Side-chain preferences of a nanobody at a cold-shock domain surface

An arginine in a loop of the target, a CSD domain-containing protein from Thermoplasmata, offered the starting nanobody both its long side chain and its backbone. Nearby strands carried aromatic rings, bordered by further arginines and lysines. All structures and binding effects described here were computed, not measured.

Target: MNDRLRELLNPVVGLCRDCEEELKDKMKCAMCGRDLYSYEGKVYECPICGNFYCSECWEKMEGHEIYKGVIKRWFEKRNYGFIKSKKFRKDVFIHADDADFIPEVGEKVEFEVEDTDRGPRARKIRKAK

Starting nanobody: EVQLVESGGGLVQPGGSLRLSCAASGFTFSDYIMAWFRQAPGKEREGVSGIRLYDGRTYYADSVKGRFTISSDNAKNTVYLQMNSLRPEDTAVYYCARFDYGDYLPPYDDAYSYWGKGTLVTVSS

Backbone model:
Amino acid sequence: MNDRLRELLNPVVGLCRDCEEELKDKMKCAMCGRDLYSYEGKVYECPICGNFYCSECWEKMEGHEIYKGVIKRWFEKRNYGFIKSKKFRKDVFIHADDADFIPEVGEKVEFEVEDTDRGPRARKIRKAK
Amino acid sequence: EVQLVESGGGLVQPGGSLRLSCAASGFTFSDYIMAWFRQAPGKEREGVSGIRLYDGRTYYADSVKGRFTISSDNAKNTVYLQMNSLRPEDTAVYYCARFDYGDYLPPYDDAYSYWGKGTLVTVSS
């Protein structure tokens, strides 16, 4: 049973079979249709409409925070580097594939951050004024 | 002065296991990302696994997932690489490295500032 379902259910008494079957049918992501009962990611409930969403679709619907920083280091051989930003205790990884310009040390940038399996990485990187 | 000293390499048969150690000194151990790289003869040095020491988050290259386990003992300032189900293609010099500049584990060796001298692992029948 998905941990989110356990959080939604009052644990005083276990679900009857009919109640569990009905809950499984209702627990679909309102955006992509995936089964949320077995979904291992975080499940979200909209407080206004009451619909449920998988974490992947929930993230697509929320705007990503835009950060500002300065390119601190650049490694031309493999086209990557690091951004210094006041919002982050440590520098943020940048690759040229995620920038719409040729990165240079000292360039002021705006960017979003994606948490990847290697850690936080800058995305949609643009020059800032 | 920063020192990284690898040990635990050797000759092992296919399917066997080895545990590598990287003893670290000269810095506050828990502040950094530590990684294992390897270099086979005639090939570029490639990332194997990494660990973010302050929260224990780990990464594994696809070629070693499920076979290798990175861990640390912060009290001993040591990082380990448990290598199981070894294959001949795992034969390489294995290096311990320290990354200084962030919370993203870089796949590229030129991002890492400090390196050990390496320990040889040979997988052969």
């Amino acid at each position: 049973m998905n941990d989110r379902l356990r959080e939604l259910l009052n644990p005083v008494v276990g679900l009857c079979r009919d109640c569990e079957e009905e809950l499984k049918d209702k627990m679909k992501c309102a955006m992509c249709g995936r089964d949320l009962y077995s979904y291992e990611g975080k499940v979200y409930e909209c407080p206004i409409c009451g619909n449920f969403y998988c974490s992947e679709c929930w993230e697509k619907m929320e705007g990503h925070e835009i950060y500002k920083g300065v390119i601190k280091r650049w490694f031309e051989k493999r086209n990557y580097g690091f951004i210094k930003s006041k919002k982050f205790r440590k520098d943020v990884f940048i690759h040229a594939d995620d920038a719409d310009f040729i990165p240079e040390v000292g360039e002021k940038v705006e960017f979003e951050v994606e948490d990847t399996d290697r850690g936080p990485r800058a995305r949609k990187i643009r020059k800032a004024k | 002065e920063v020192q990284l000293v690898e040990s635990g390499g050797g000759l092992v048969q296919p399917g066997g296991s080895l545990r590598l150690s990287c003893a670290a000194s000269g810095f506050t151990f828990s502040d950094y990302i530590m990684a294992w790289f390897r270099q086979a003869p005639g090939k570029e040095r490639e990332g194997v696994s990494g660990i973010r020491l302050y929260d224990g988050r780990t990464y594994y290259a696809d070629s070693v997932k499920g076979r290798f386990t990175i861990s640390s003992d912060n009290a001993k300032n040591t990082v380990y690489l448990q290598m199981n189900s070894l294959r001949p293609e795992d034969t390489a010099v294995y290096y311990c490295a320290r990354f200084d500049y962030g919370d993203y584990l870089p796949p590229y060796d030129d991002a890492y500032s400090y390196w050990g001298k390496g320990t040889l692992v040979t997988v052969s029948s």

Numbering runs sequentially along each chain, without an antibody scheme. The arginine was the target's R118, and the binder's CDR3 reached from there across the target's F93, F82 and Y80 to R78. Each variant was made from, and compared with, the best design so far, termed the incumbent. All mutations were in the binder.

1. Applied to the starting binder, D31S, D103G and P107D were predicted to be highly detrimental to binding. In CDR1, D31 had hydrogen-bonded through its backbone to the target's K90; in CDR3, D103 had rested against the target's K90 and P120, and P107 against R118. The variant could not be placed reliably, leaving the cause unresolved.

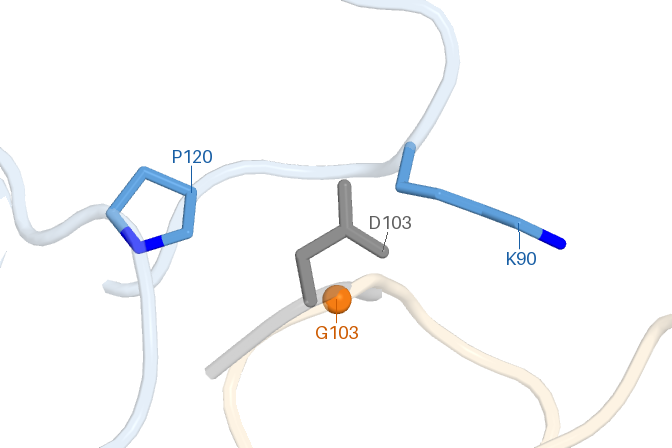
D103G beside the target's K90 and P120, with the old side chain gray, the new one orange and target residues blue. Each close-up shows one of several predicted models, with close polar atoms joined by dashes; some don't hold up in repeat predictions, and the text doesn't count them.

2. The computed verdict on P106S and P107D was worse binding. P106 had only grazed the target's F82 and R118, and serine found no lasting partner. D107 exchanged packing on R118 for a salt bridge, while the binder's Y59 lost its hydrogen bond to that arginine. Removing both prolines may have made CDR3 too flexible.

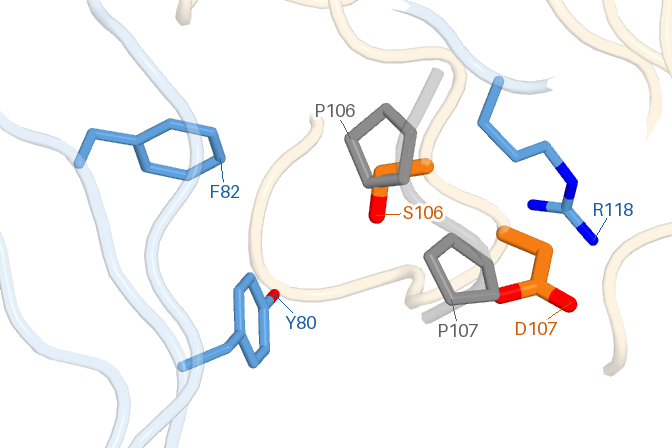
P107D and P106S near the target's Y80, F82 and R118.

3. With Y108F and D110T, the predicted hold on the target loosened greatly. Y108 had lain against the target's R78 and Y80, while D110 had paired with R78 and hydrogen-bonded to Y80. No dependable pose emerged; losing the acid beside R78 was a plausible contributor.

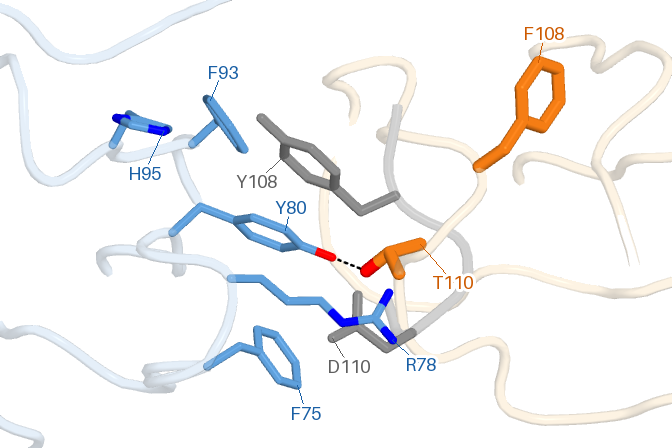
D110T and Y108F with the target's F75, R78, Y80 and F93.

4. F99W, Y104F and L105Y, all in CDR3, were predicted to be detrimental. W99 still met the target's F82, and Y105 kept the backbone hydrogen bonds to R118. F104 stayed against the target's F93 and the R118 loop but left P120, and the binder's R57 lost its salt bridge to D115. These modest shifts singled out no mutation.

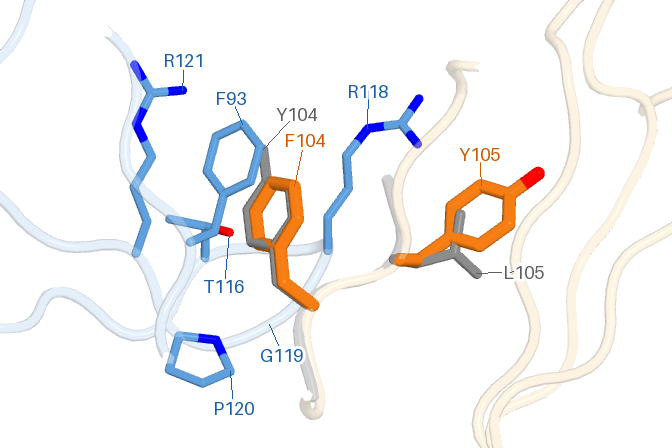
Y104F and L105Y against the target's F93 and R118 to R121.

5. For F99D and Y108H, modelled binding worsened sharply, and no reliable complex was obtained. F99 had packed against the target's F82, and Y108 against R78 and Y80. Smaller, more polar side chains probably covered this aromatic surface poorly.

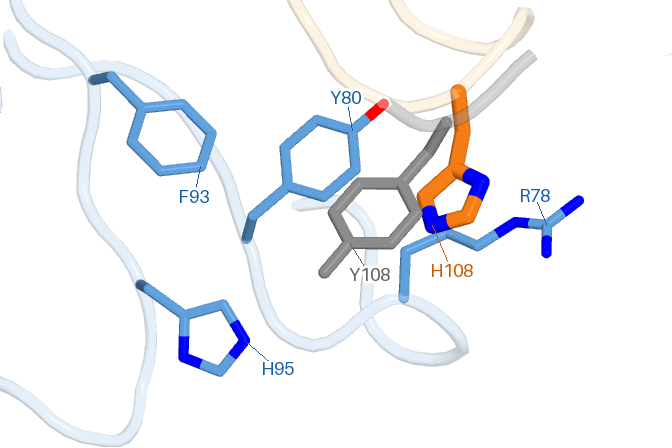
Y108H near the target's R78, Y80 and F93.

6. With D31Y and P106L, the predicted hold tightened. Y31 kept the backbone hydrogen bond to the target's K90 and also leaned on that lysine. L106 reached the target's Y80 and F93, which proline had not, plausibly burying more nonpolar surface. The binder's D103 gained a salt bridge to K90, although E44 and R57 lost theirs. This variant became the incumbent.

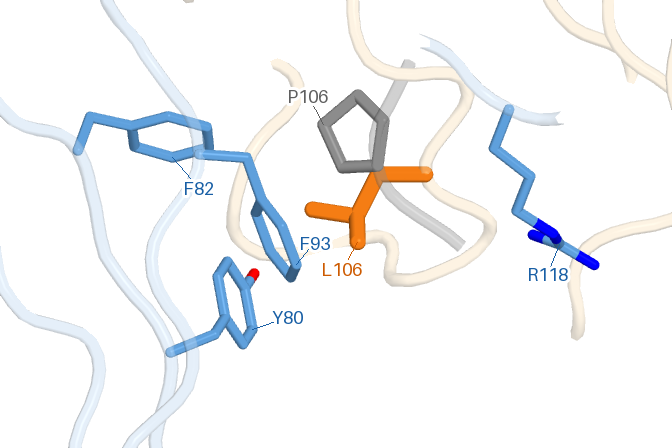
P106L among the target's Y80, F82, F93 and R118.

7. Applied to the new incumbent, R52S, D103L and L105Q were predicted to be severely detrimental. R52 in CDR2 and the backbone of L105 had both hydrogen-bonded to the target's R118, and D103 had paired with K90. Without a trustworthy pose, the effects at these two sites could not be separated.

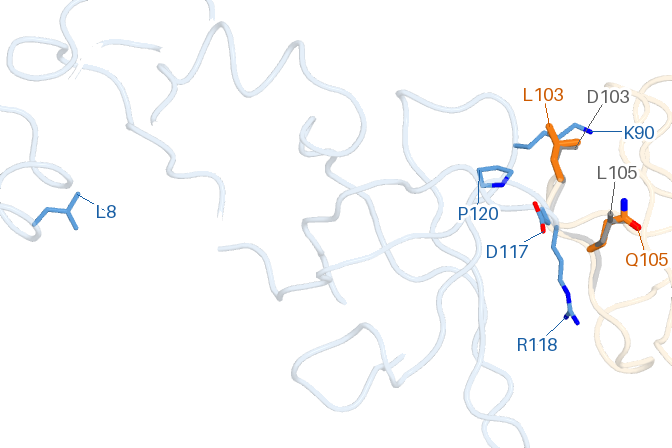
D103L and L105Q near the target's K90, R118 and P120.

8. The computed verdict on Y59P, L105Y and D110N was much worse binding. P59 in CDR2 lost a marginal contact with the target's R118, and Y105 retained only the backbone pairing with it. N110 still hydrogen-bonded to the target's Y80 but, being neutral, gave up the salt bridge to R78, and it also left F75. Both arginines were thus less engaged.

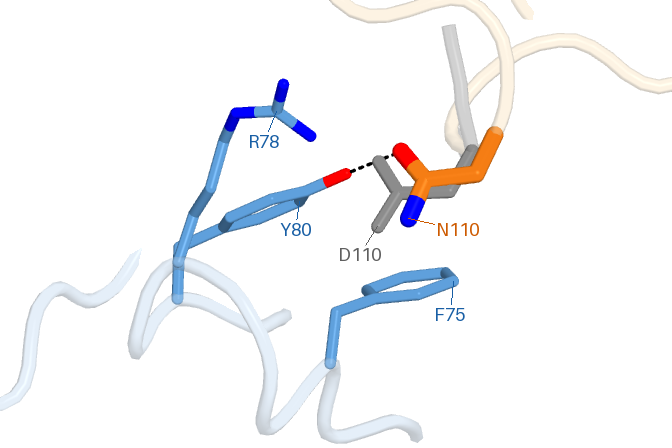
D110N beside the target's F75, R78 and Y80.

9. With A111D alone, the predicted hold loosened drastically, and the binder had no convincing placement. A111, in CDR3, had sat against the target's Y80. A carboxylate was probably costly to bury among aromatic rings, despite the basic residues nearby.

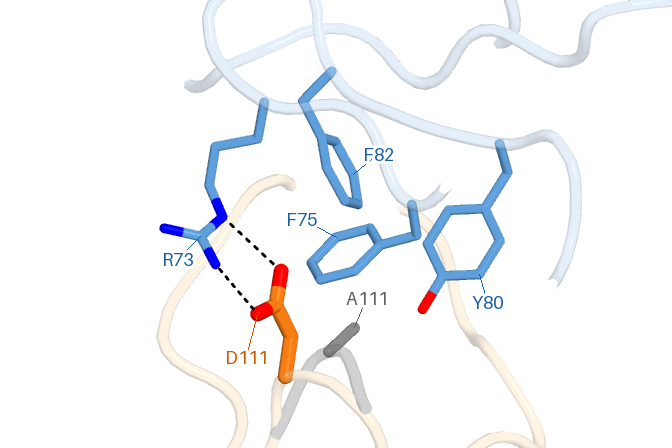
A111D with the target's R73, F75, Y80 and F82.

10. Y108E and D110P were predicted to be detrimental. E108 took over the salt bridge to the target's R78 and still touched Y80. P110 packed on F75 and R78 but could not hydrogen-bond to Y80. Relocating the acid apparently did not replace the original pairing of a ring at 108 with aspartate at 110.

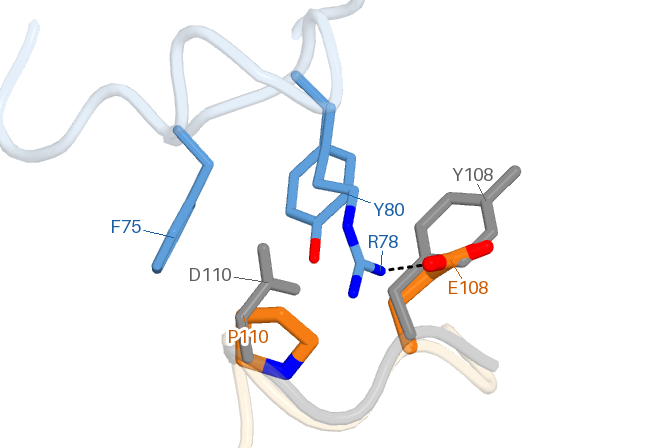
D110P and Y108E against the target's F75, R78 and Y80.

11. For R57N and D110L, modelled binding worsened. N57 in CDR2 preserved the hydrogen bond to the backbone of the target's D117. L110 kept the packing on F75 but lost the polar links to R78 and Y80, making it the likelier cause.

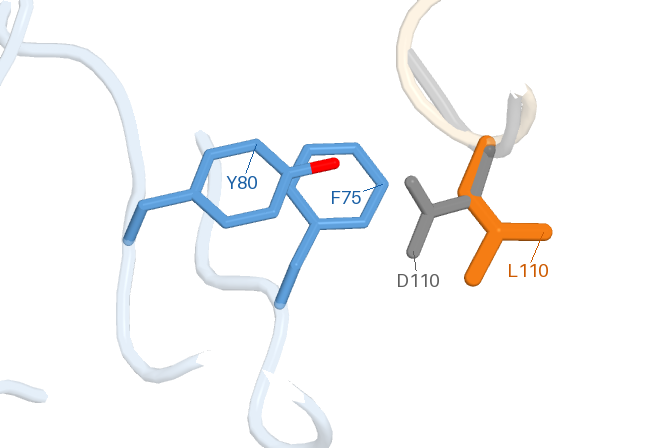
D110L near the target's F75 and Y80, with the old binder laid onto the new pose.

12. With Y31D, Y101E and Y108W, the predicted hold tightened. The restored D31 formed a salt bridge with the target's R89. E101 in CDR3 gave up packing on F75 and F82 but paired with R73 and made a backbone hydrogen bond with the target's D91, despite their like charges. The larger W108 added F93 to its contacts with R78 and Y80. Charge pairing and broader packing may both have helped, and all three mutations were carried forward.

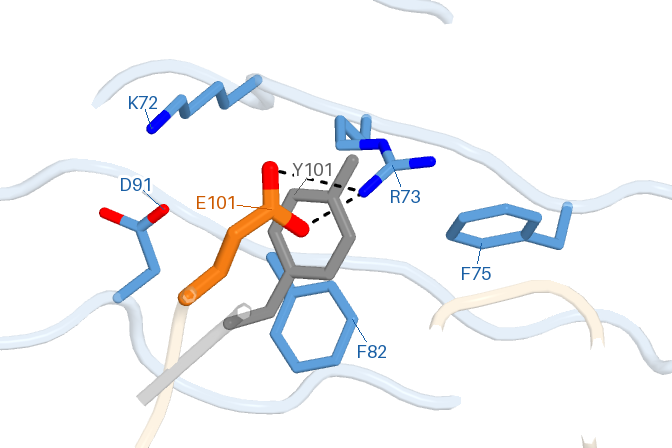
Y101E among the target's K72, R73, F75, F82 and D91.

13. E101Y, D103G and L106P were predicted to be strongly detrimental. Y101 still lay against the target's R73 but lost the salt bridge and the backbone bond to D91. G103 only brushed K90 and P120, and P106 withdrew from the target's Y80 and F93, barely reaching F82. Each change thinned the interface, so the loss may have been shared.

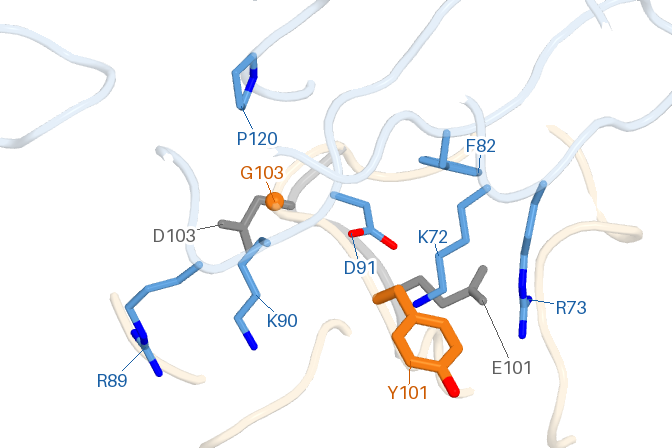
E101Y and D103G near the target's R73, K90, D91 and P120.

14. The computed verdict on A111Y alone was improved binding. Alanine had touched the target's F75, Y80 and F82; tyrosine left Y80 and spanned R73, F75 and F82. It appeared to displace the binder's E101 from R73, while D31 gained a salt bridge to K90. An aromatic ring can lie against both phenylalanine and arginine, which probably suited this position better than aspartate had. This variant became the incumbent.

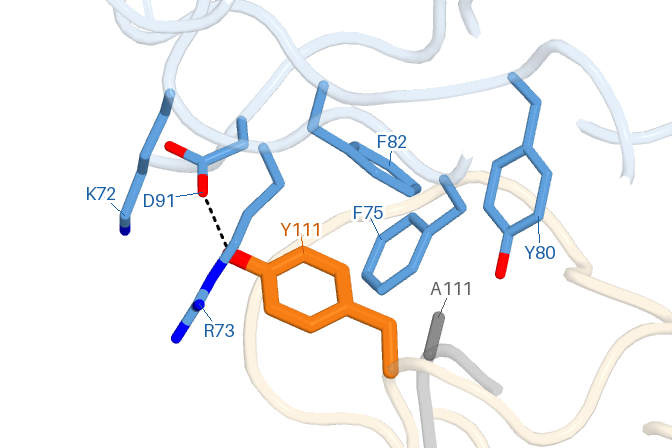
A111Y with the target's R73, F75, Y80 and F82.

15. With D31E, the predicted hold was essentially unchanged. The longer acid kept the salt bridge to the target's R89 and the backbone bond to K90. Its lost salt bridge to K90 passed to the binder's D103, perhaps in compensation. The incumbent was retained.

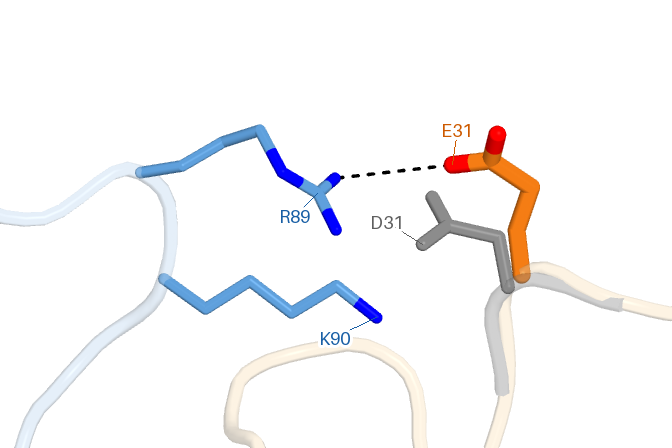
D31E beside the target's R89 and K90.

16. Y104F and Y111K were predicted to be highly detrimental, and yielded no credible pose. Y104 had nestled between the target's F93 and the R118 loop, and Y111 had covered R73, F75 and F82. Lysine would remove a ring and bring positive charge near R73, although the lost hydroxyl at 104 may also have mattered.

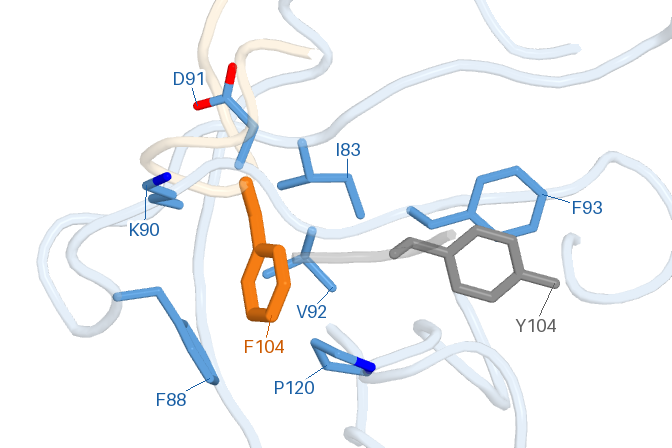
Y104F near the target's K90, F93 and P120, with the variant laid onto the earlier design's pose.

17. For Y104H and Y111V, modelled binding worsened markedly. H104 gained hydrogen bonds to the backbone of the target's G119 and P120 but left R121. V111 made the same contacts as the earlier alanine, falling short of R73, which paired with the binder's E101 again. The new polar contacts apparently did not offset the loss of the two tyrosines.

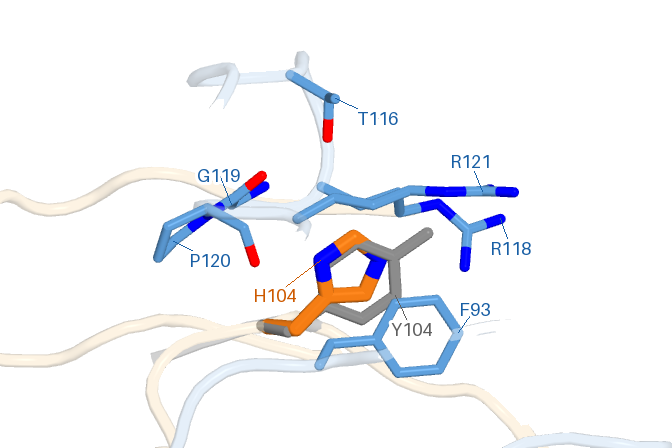
Y104H against the target's F93 and R118 to R121.

18. With L105V, L106F and D110T, the predicted hold loosened greatly. L105 had lain along the target's R118, L106 had filled the space by Y80, F82 and F93, and D110 had linked R78 and Y80. No pose was reliable enough to show whether altered shape or lost charge mattered more.

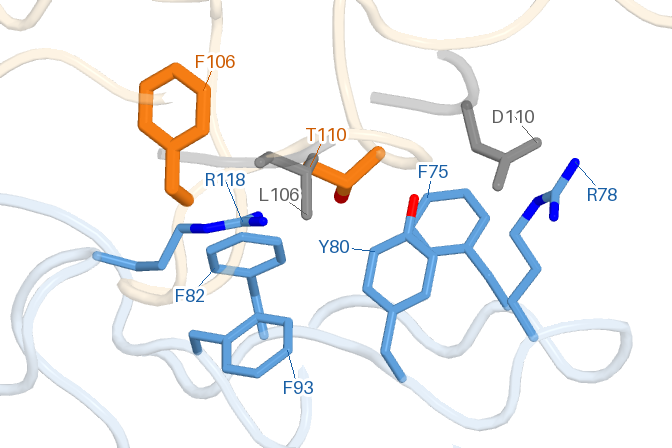
D110T and L106F near the target's R78, Y80, F82 and F93, with the variant laid onto the earlier design's pose.

The best design was variant 14, which differed from the start by Y101E, P106L, Y108W and A111Y. It had a confidently modelled interface and was predicted to bind far better.

Final nanobody: EVQLVESGGGLVQPGGSLRLSCAASGFTFSDYIMAWFRQAPGKEREGVSGIRLYDGRTYYADSVKGRFTISSDNAKNTVYLQMNSLRPEDTAVYYCARFDEGDYLLPWDDYYSYWGKGTLVTVSS

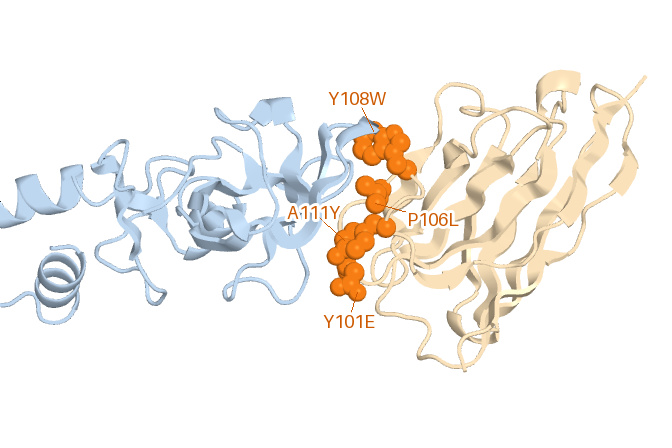
The final complex, with the target pale blue, the binder pale orange and side chains differing from the start as orange spheres.

The predictions favored covering the target's F75, Y80, F82 and F93 with large nonpolar or aromatic side chains: in the binder, F99, Y104, L106, W108 and Y111. Of these, only tyrosine at 111 was tested in isolation. At the target's R118, they favored keeping the binder's L105, with its backbone pairing, and P107.

Acids were favored along the basic rim: D110 for the target's R78 and Y80, aspartate or glutamate at 31 for R89, E101 near K72 and R73, and D103 beside K90. Every variant replacing D110 or D103 fared worse, though always alongside other mutations. The changes to avoid, on these predictions, were removing those two aspartates, shrinking the side chains over the aromatic surface, and placing a charge at 111.